A proline, the second of two in a row, sits in a loop leading into a strand of the target, an antibiotic biosynthesis monooxygenase from the Terrabacteria group. The binder is a 78-residue helical miniprotein.

Target sequence: MTTMFVRHKVNDYGQWKRAYDEVASVRKAKGVTAASVHRDAKDPNTIIITHQFQNLDAAMAFANSEDLKSAMMKAGVSGPPEFWFSEDIERTPY

Starting binder: DKEAMFERWGRLIKLLNALLRYLVRMPGARDSPRYRRYAAMADRLGEALRSGRELSDEEEAEAERLAAQADEDYRRAQ

Structure prediction before any mutation:
């Protein structure tokens, strides 16, 4: 399993969230198996997102897709996104 | 310009994908004489993506050459 972390600024959270929610089916079709959305505690217009994939190839294909590029432009992402690609090792509920 | 920003981002992701596919998926990649060069470039591209830094022309040319070589190495081993 691979988790892609994305951090970017947005112009307006409400606008971004509505646009993000509108393309959920595209995310599923592109291989996203789970997602989480977080707002930075100090800057509510800095958003951190996680998307899980079966593997690194799927995550990299999604990150390079025209669908993601178009979605970020429409959603009002206002600066270059930052990406981390990771291998999932452990998830521990306490 | 947002479109130009996303075009540059797309190019970086493409180059990084070629390098990471080799480094992670190629059996015996660590034994390749080119492994260290591919790994070092992947680190630099990852840092650029995380920081939003634009590559210099020289960096981009090197990244393109190494990514193309990594793609070729991967393809020949399939």
């Amino acid at each position: 399993m691979t988790t892609m972390f994305v951090r970017h600024k947005v112009n307006d959270y409400g606008q971004w969230k509505r646009a993000y929610d509108e393309v959920a089916s595209v995310r599923k079709a592109k291989g996203v198996t789970a997602a989480s959305v977080h707002r930075d505690a100090k800057d509510p217009n800095t958003i951190i997102i996680t998307h899980q994939f079966q593997n690194l190839d799927a995550a990299m294909a999604f990150a390079n897709s025209e669908d993601l590029k178009s979605a970020m432009m429409k959603a009002g992402v206002s600066g270059p996104p930052e990406f981390w690609f990771s291998e999932d090792i452990e998830r521990t509920p306490y | 310009d947002k479109e130009a920003m996303f075009e540059r981002w797309g190019r970086l992701i493409k180059l990084l994908n070629a390098l990471l596919r080799y480094l992670v998926r190629m059996p015996g990649a660590r034994d390749s004489p080119r492994y260290r060069r591919y790994a070092a470039m992947a680190d630099r591209l990852g840092e650029a993506l995380r920081s939003g830094r634009e590559l210099s022309d020289e960096e981009e040319a090197e990244a393109e050459r190494l990514a193309a070589q990594a793609d070729e190495d991967y393809r020949r081993a399939q």

All structures and outcomes here are computed, not measured, with each effect reflecting how a prediction rates the interface. Each trial modifies the current lead, initially the starting binder, which has no reliable bound pose. Residues numbered up to 50 are the binder's and higher ones the target's, unless stated otherwise.

Problem 1. Only variants predicted to bind better merit making. Does leucine 20 to isoleucine with arginine 50 to aspartate qualify?

Solution. It doesn't; predicted binding is about flat. Neither reshaping a first-helix side chain nor reversing a second-helix charge yields a dependable pose.

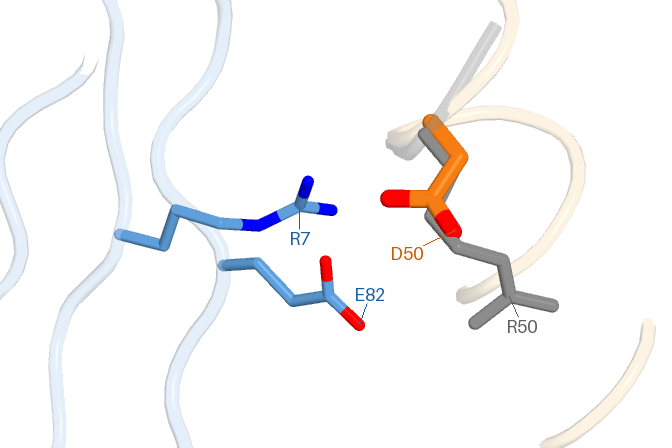
Arginine 50 to aspartate near target Arg7 and Glu82, with the old binder overlaid on the new pose (old side chain gray, new orange, target blue). Here and below, any dashes link polar atoms that lie close in one sampled model; some don't hold up in repeat predictions, and the text doesn't count them.

Problem 2. Indicate the direction of any predicted binding change for phenylalanine 6 to histidine, arginine 21 to methionine and arginine 50 to lysine together.

Solution. Downward: modelled binding deteriorates. Neither design docks convincingly, so contacts cannot explain the decline.

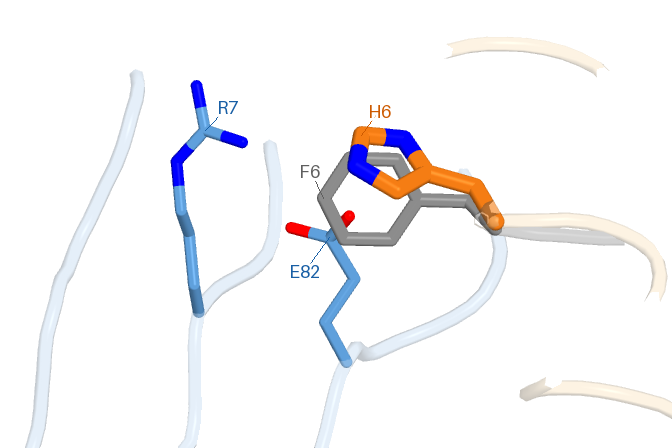
Phenylalanine 6 to histidine with target Arg7 and Glu82, the old binder overlaid on the new pose.

Problem 3. Which way does computed affinity move with glutamate 3 to glutamine, leucine 20 to valine and leucine 49 to lysine?

Solution. It falls. Placement remains uncertain, leaving the cause unknown, and the starting binder stays the current lead.

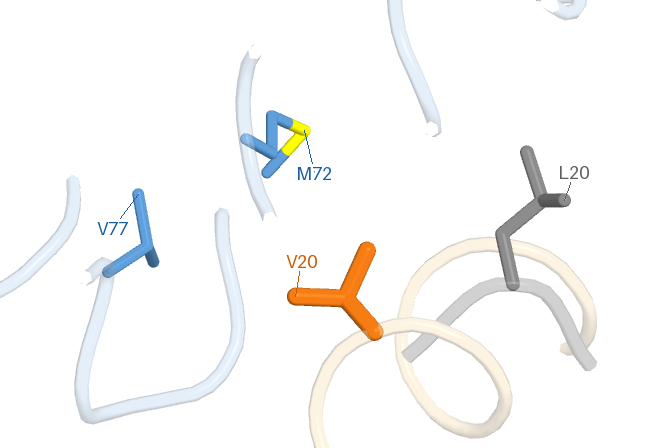
Leucine 20 to valine with target Met72 and Val77, the old binder overlaid on the new pose.

Problem 4. Would a variant with leucine 16 to alanine and arginine 25 to lysine outcompete the current lead?

Solution. Yes, by a wide predicted margin, and it takes over. A credible pose appears, with Lys25 on the first helix forming a salt bridge to target Asp57. Ala16 makes no consistent target contact, though its smaller size may help the helix settle. Neither substitution can be credited alone.

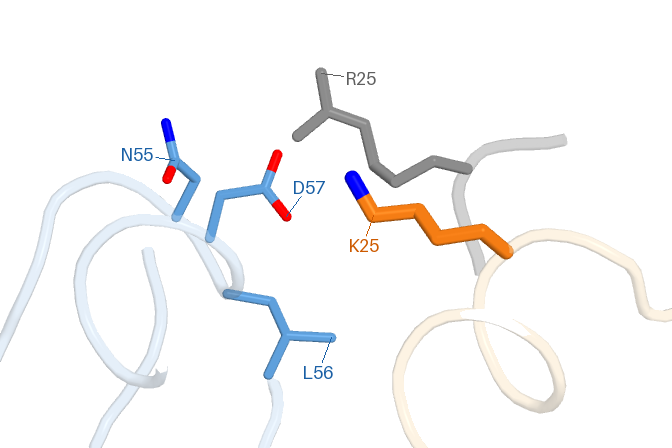
Arginine 25 to lysine beside target Asn55, Leu56 and Asp57.

Problem 5. Suppose glutamate 3 to isoleucine and tryptophan 9 to aspartate are introduced. What happens to binding?

Solution. It is predicted to weaken sharply, and the pose becomes unreliable. In the current lead, Glu3 rests against target Met73, while Trp9 packs against Met72, Pro81 and Phe83 and hydrogen-bonds to Pro81's backbone. A small, charged aspartate probably suits that nonpolar patch poorly.

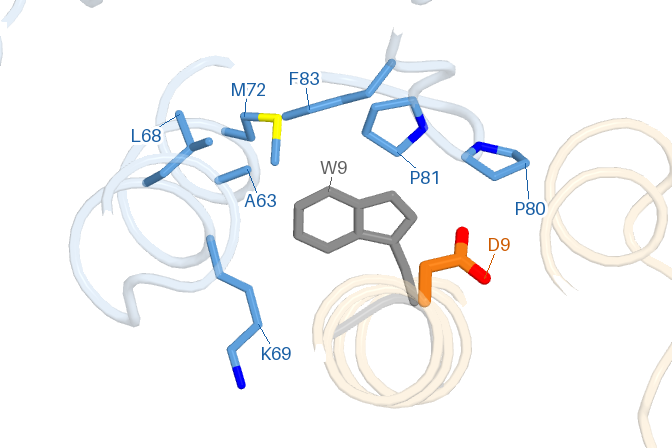
Tryptophan 9 to aspartate near target Met72, Pro81 and Phe83, the variant overlaid on the earlier pose.

Problem 6. Should asparagine 17 to phenylalanine with arginine 21 to leucine leave binding intact, or change it?

Solution. The prediction changes it, much for the worse, with no dependable pose. Asn17 lies against target Met60 and Phe85 and hydrogen-bonds to Asn64; Arg21 only grazes Asp57 and Met60. A phenyl ring may crowd this spot, though losing the arginine could also matter.

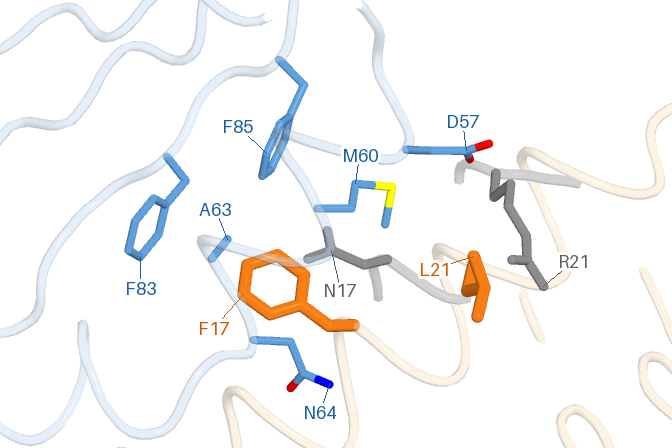
Asparagine 17 to phenylalanine and arginine 21 to leucine, with target Asp57, Met60, Asn64 and Phe85.

Problem 7. Does lysine 14 to leucine with arginine 21 to glutamate qualify as an improvement?

Solution. It doesn't; predicted binding drops steeply and docking becomes uncertain. Lys14 lies against target Asn64 and pairs with Glu66, which leucine cannot do. Glu21 would also bring negative charge near Asp57, so both substitutions plausibly hurt.

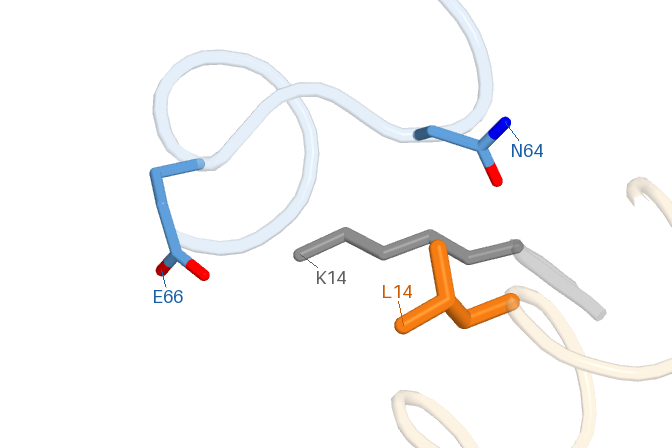
Lysine 14 to leucine beside target Asn64 and Glu66.

Problem 8. For asparagine 17 to isoleucine, indicate the direction of any binding change.

Solution. No real change is predicted, so the current lead stays. Isoleucine trades the Asn64 hydrogen bond and Phe85 contact for packing against target Ala63 and Asn64, keeping Met60. Arg21 settles against Met60, while Lys14 loses its Glu66 bridge. Neither lost polar interaction appears indispensable.

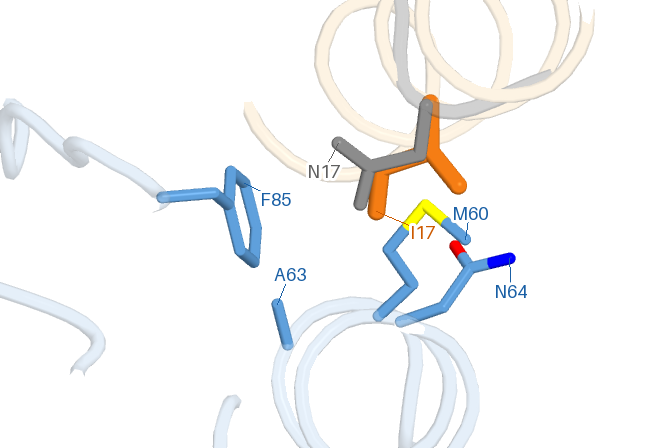
Asparagine 17 to isoleucine among target Met60, Ala63, Asn64 and Phe85.

Problem 9. Which way does affinity move with asparagine 17 to aspartate and arginine 50 to isoleucine?

Solution. Far downward in the model, which no longer places the binder reliably. Aspartate would put a charge against target Met60 and Phe85, where neutral isoleucine is tolerated. Arg50, which rests against Glu82, is replaced too, so the cause is ambiguous.

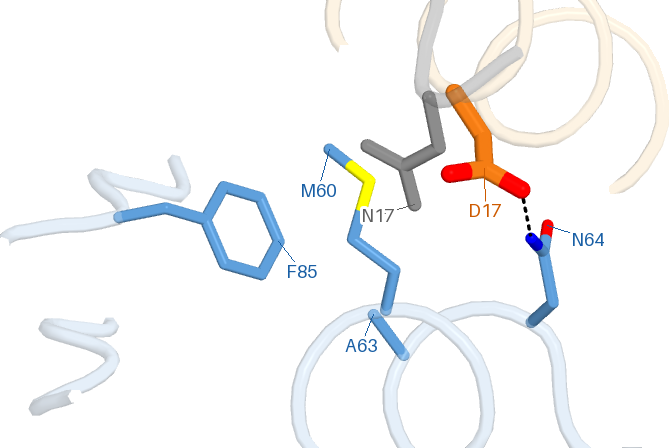
Asparagine 17 to aspartate among target Met60, Ala63, Asn64 and Phe85.

Problem 10. Would the isoleucine 13 to lysine variant outcompete the current lead?

Solution. No, it is predicted to lose. Ile13 merely brushes target Ala63 and Asn64, whereas lysine packs against Ala63 and Phe83 and hydrogen-bonds to Asn64 and Ala63's backbone. The cost of partly burying a charge may outweigh those added contacts.

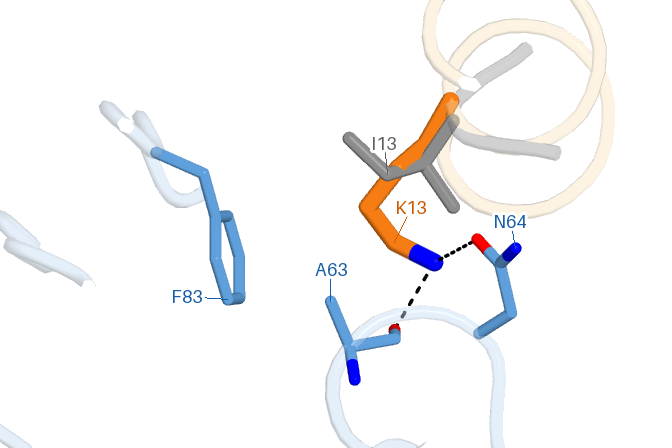
Isoleucine 13 to lysine beside target Ala63, Asn64 and Phe83.

Problem 11. Suppose leucine 20 to threonine is introduced. What happens to binding?

Solution. It is expected to improve, and this variant becomes the current lead. Both the bulky leucine and the smaller, more polar threonine lie against target Met60, so contacts do not explain the gain.

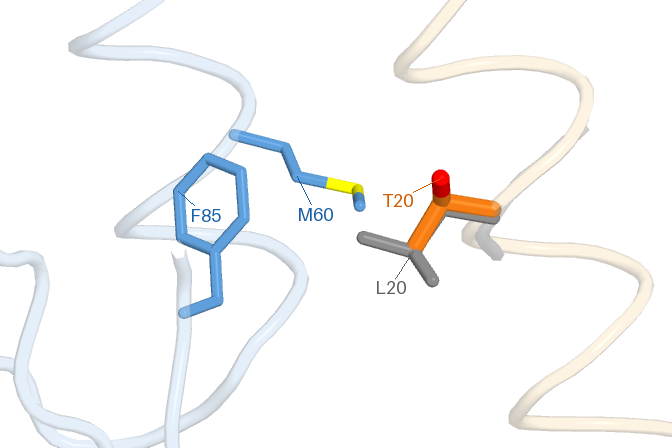
Leucine 20 to threonine near target Met60 and Phe85.

Problem 12. Should lysine 2 to isoleucine, isoleucine 13 to leucine and leucine 49 to methionine together leave binding intact, or change it?

Solution. They change predicted binding for the better, and all are kept. Ile2 packs against target Ser78, where lysine only skimmed Met73, Gly76 and Val77. Leu13 turns glancing contacts with Ala63 and Phe83 into packing, while position 49 still just grazes Pro80. Trp9 gains Pro80 and loses Lys69. A closer nonpolar fit may explain the joint benefit.

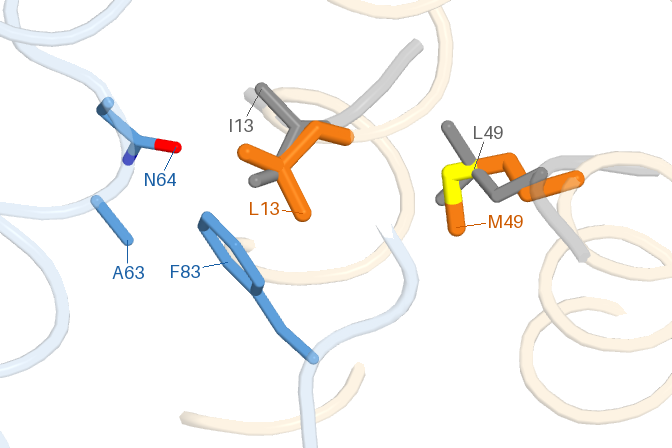
Isoleucine 13 to leucine and leucine 49 to methionine, with target Ala63, Asn64 and Phe83.

Problem 13. Do methionine 5 to tryptophan, phenylalanine 6 to valine and asparagine 17 to histidine together qualify as an improvement?

Solution. They don't; computed binding falls heavily and the pose is lost. Met5 lies along target Gly79 and Pro80, and Phe6 reaches Lys69, Met72, Met73, Val77 and Pro81. Valine probably cannot span that surface, and the larger residues at 5 and 17 may fit badly.

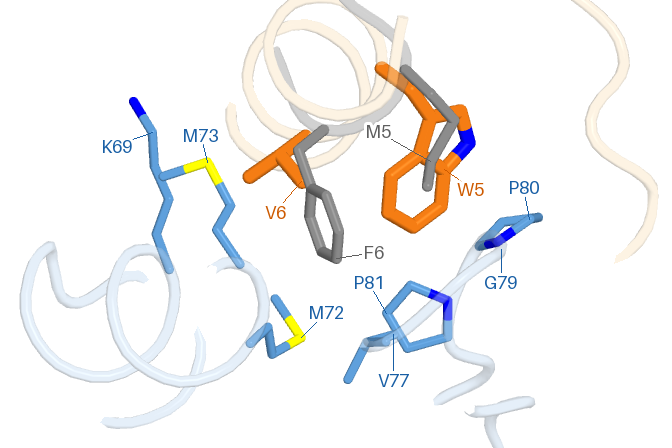
Phenylalanine 6 to valine and methionine 5 to tryptophan near target Met72, Met73, Pro80 and Pro81.

Problem 14. For glutamate 7 to tryptophan, indicate the direction of any binding change.

Solution. Downward, by prediction. Glu7 forms a salt bridge with target Lys69, whereas tryptophan finds no lasting partner. Charge pairing seems more useful here than bulk.

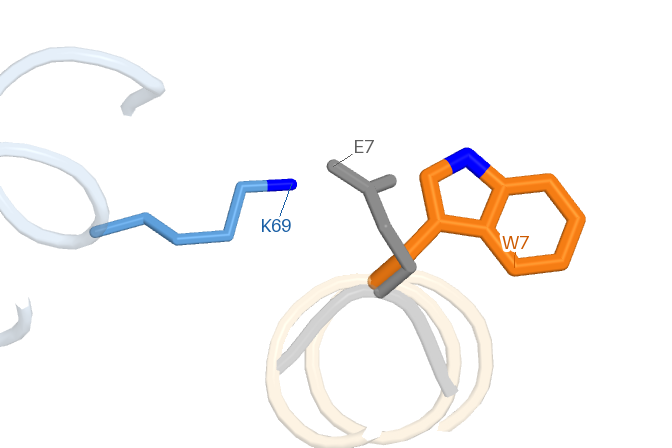
Glutamate 7 to tryptophan near target Lys69.

Problem 15. Which way does affinity move with valine 24 to arginine?

Solution. Predicted affinity falls a long way. Both residues pack against target Leu56, but arginine brings an unpaired charge to that nonpolar neighbor. This may disturb the helix's seating, since the distant Trp9 loses Pro80.

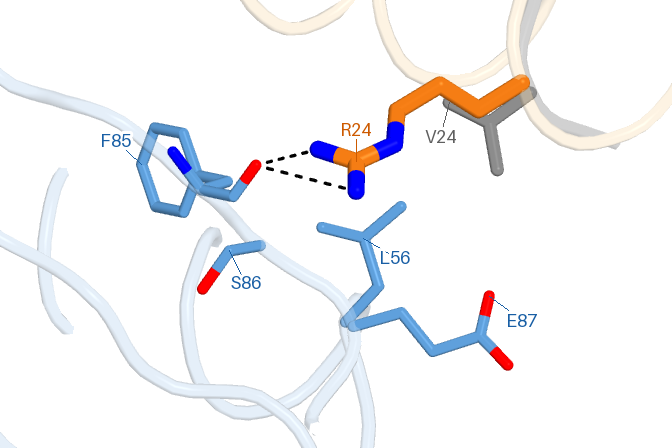
Valine 24 to arginine beside target Leu56, Phe85, Ser86 and Glu87.

Problem 16. Would a variant with methionine 5 to threonine, lysine 14 to glutamate and arginine 50 to leucine outcompete the current lead?

Solution. No, it is predicted to lose badly, lacking a trustworthy pose. The substitutions shorten the side chain against target Gly79 and Pro80 and remove the partners of Glu66 and Glu82. Glu14 may also repel Glu66, but the effects cannot be separated.

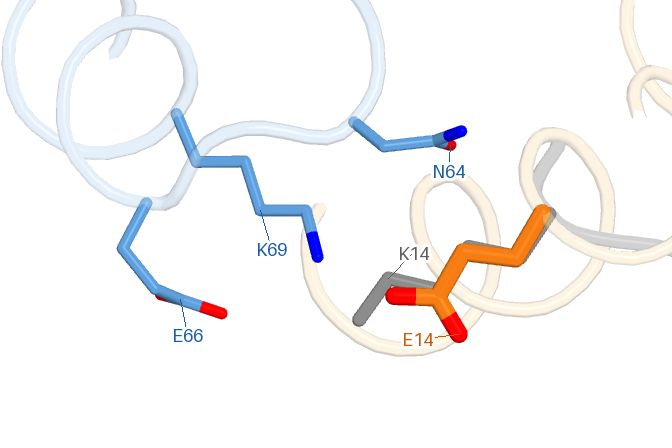
Lysine 14 to glutamate near target Asn64, Glu66 and Lys69.

Problem 17. Suppose isoleucine 2 to tyrosine and tryptophan 9 to methionine are introduced. What happens to binding?

Solution. It weakens greatly in the model. Tyr2 keeps the contact with target Ser78, but Met9 retains only Pro80, giving up Met72, Phe83 and Pro81, hydrogen bond included. Lys14's Glu66 bridge also goes. Losing tryptophan's broad ring is the likelier cause, though it is not tested alone.

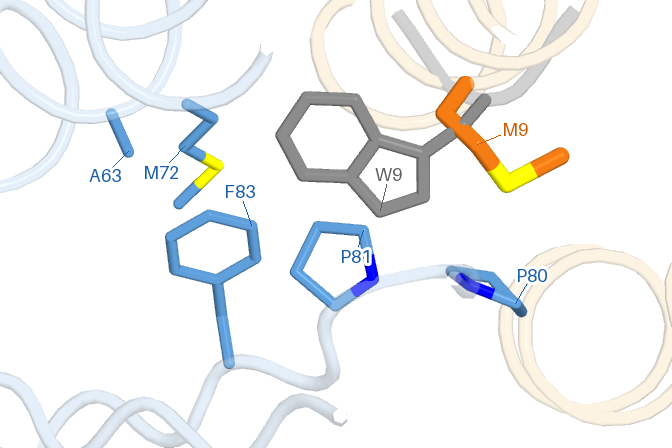
Tryptophan 9 to methionine near target Met72, Pro80, Pro81 and Phe83.

Problem 18. Should glycine 10 to alanine with valine 24 to methionine leave binding intact, or change it?

Solution. They change it for the better, by prediction, and both are kept. Met24 retains target Leu56 and extends to Phe85 and Ser86, while Arg21 packs against Leu56 and Met60 and bridges to Asp57. Ala10 brushes Lys69, where glycine has no stable contact, and may stiffen the helix. Either substitution could contribute.

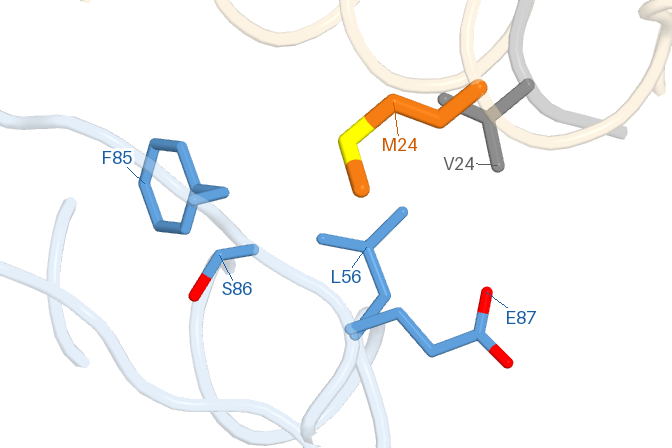
Valine 24 to methionine beside target Leu56, Phe85, Ser86 and Glu87.

This variant, combining trials 4, 11, 12 and 18, is the best overall, with a confident interface and far better predicted binding than the start.

Final binder: DIEAMFERWARLLKLANALTRYLMKMPGARDSPRYRRYAAMADRLGEAMRSGRELSDEEEAEAERLAAQADEDYRRAQ

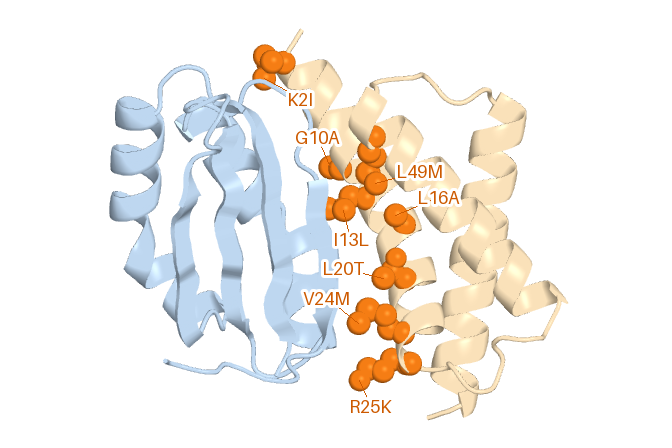
The final complex, with the target pale blue, the binder pale orange and side chains differing from the start as orange spheres.

The predictions favor one helix laid along the target's largely nonpolar surface. Aromatic Phe6 and Trp9 cover the patch around target Met72 and Pro81, with Met5 on the neighboring loop. Leu13 and Met24 supply nonpolar packing against Phe83, Leu56 and Phe85. Beside Met60, position 17 accepts neutral asparagine or isoleucine, and position 20 prefers threonine to leucine. Complementary charges flank this core: Glu7 with target Lys69, Arg21 with Asp57 and, from the second helix, Arg50 with Glu82. Ala16 and Lys25, which arrive together with the first credible pose, are worth keeping.

The predictions disfavor positive charge at 13 or 24 and trading Glu7 for bulk. Less certainly, because these substitutions come in groups, they disfavor shrinking the aromatics, rings or negative charge at 17, and acids at 14 or 21, near the target's own.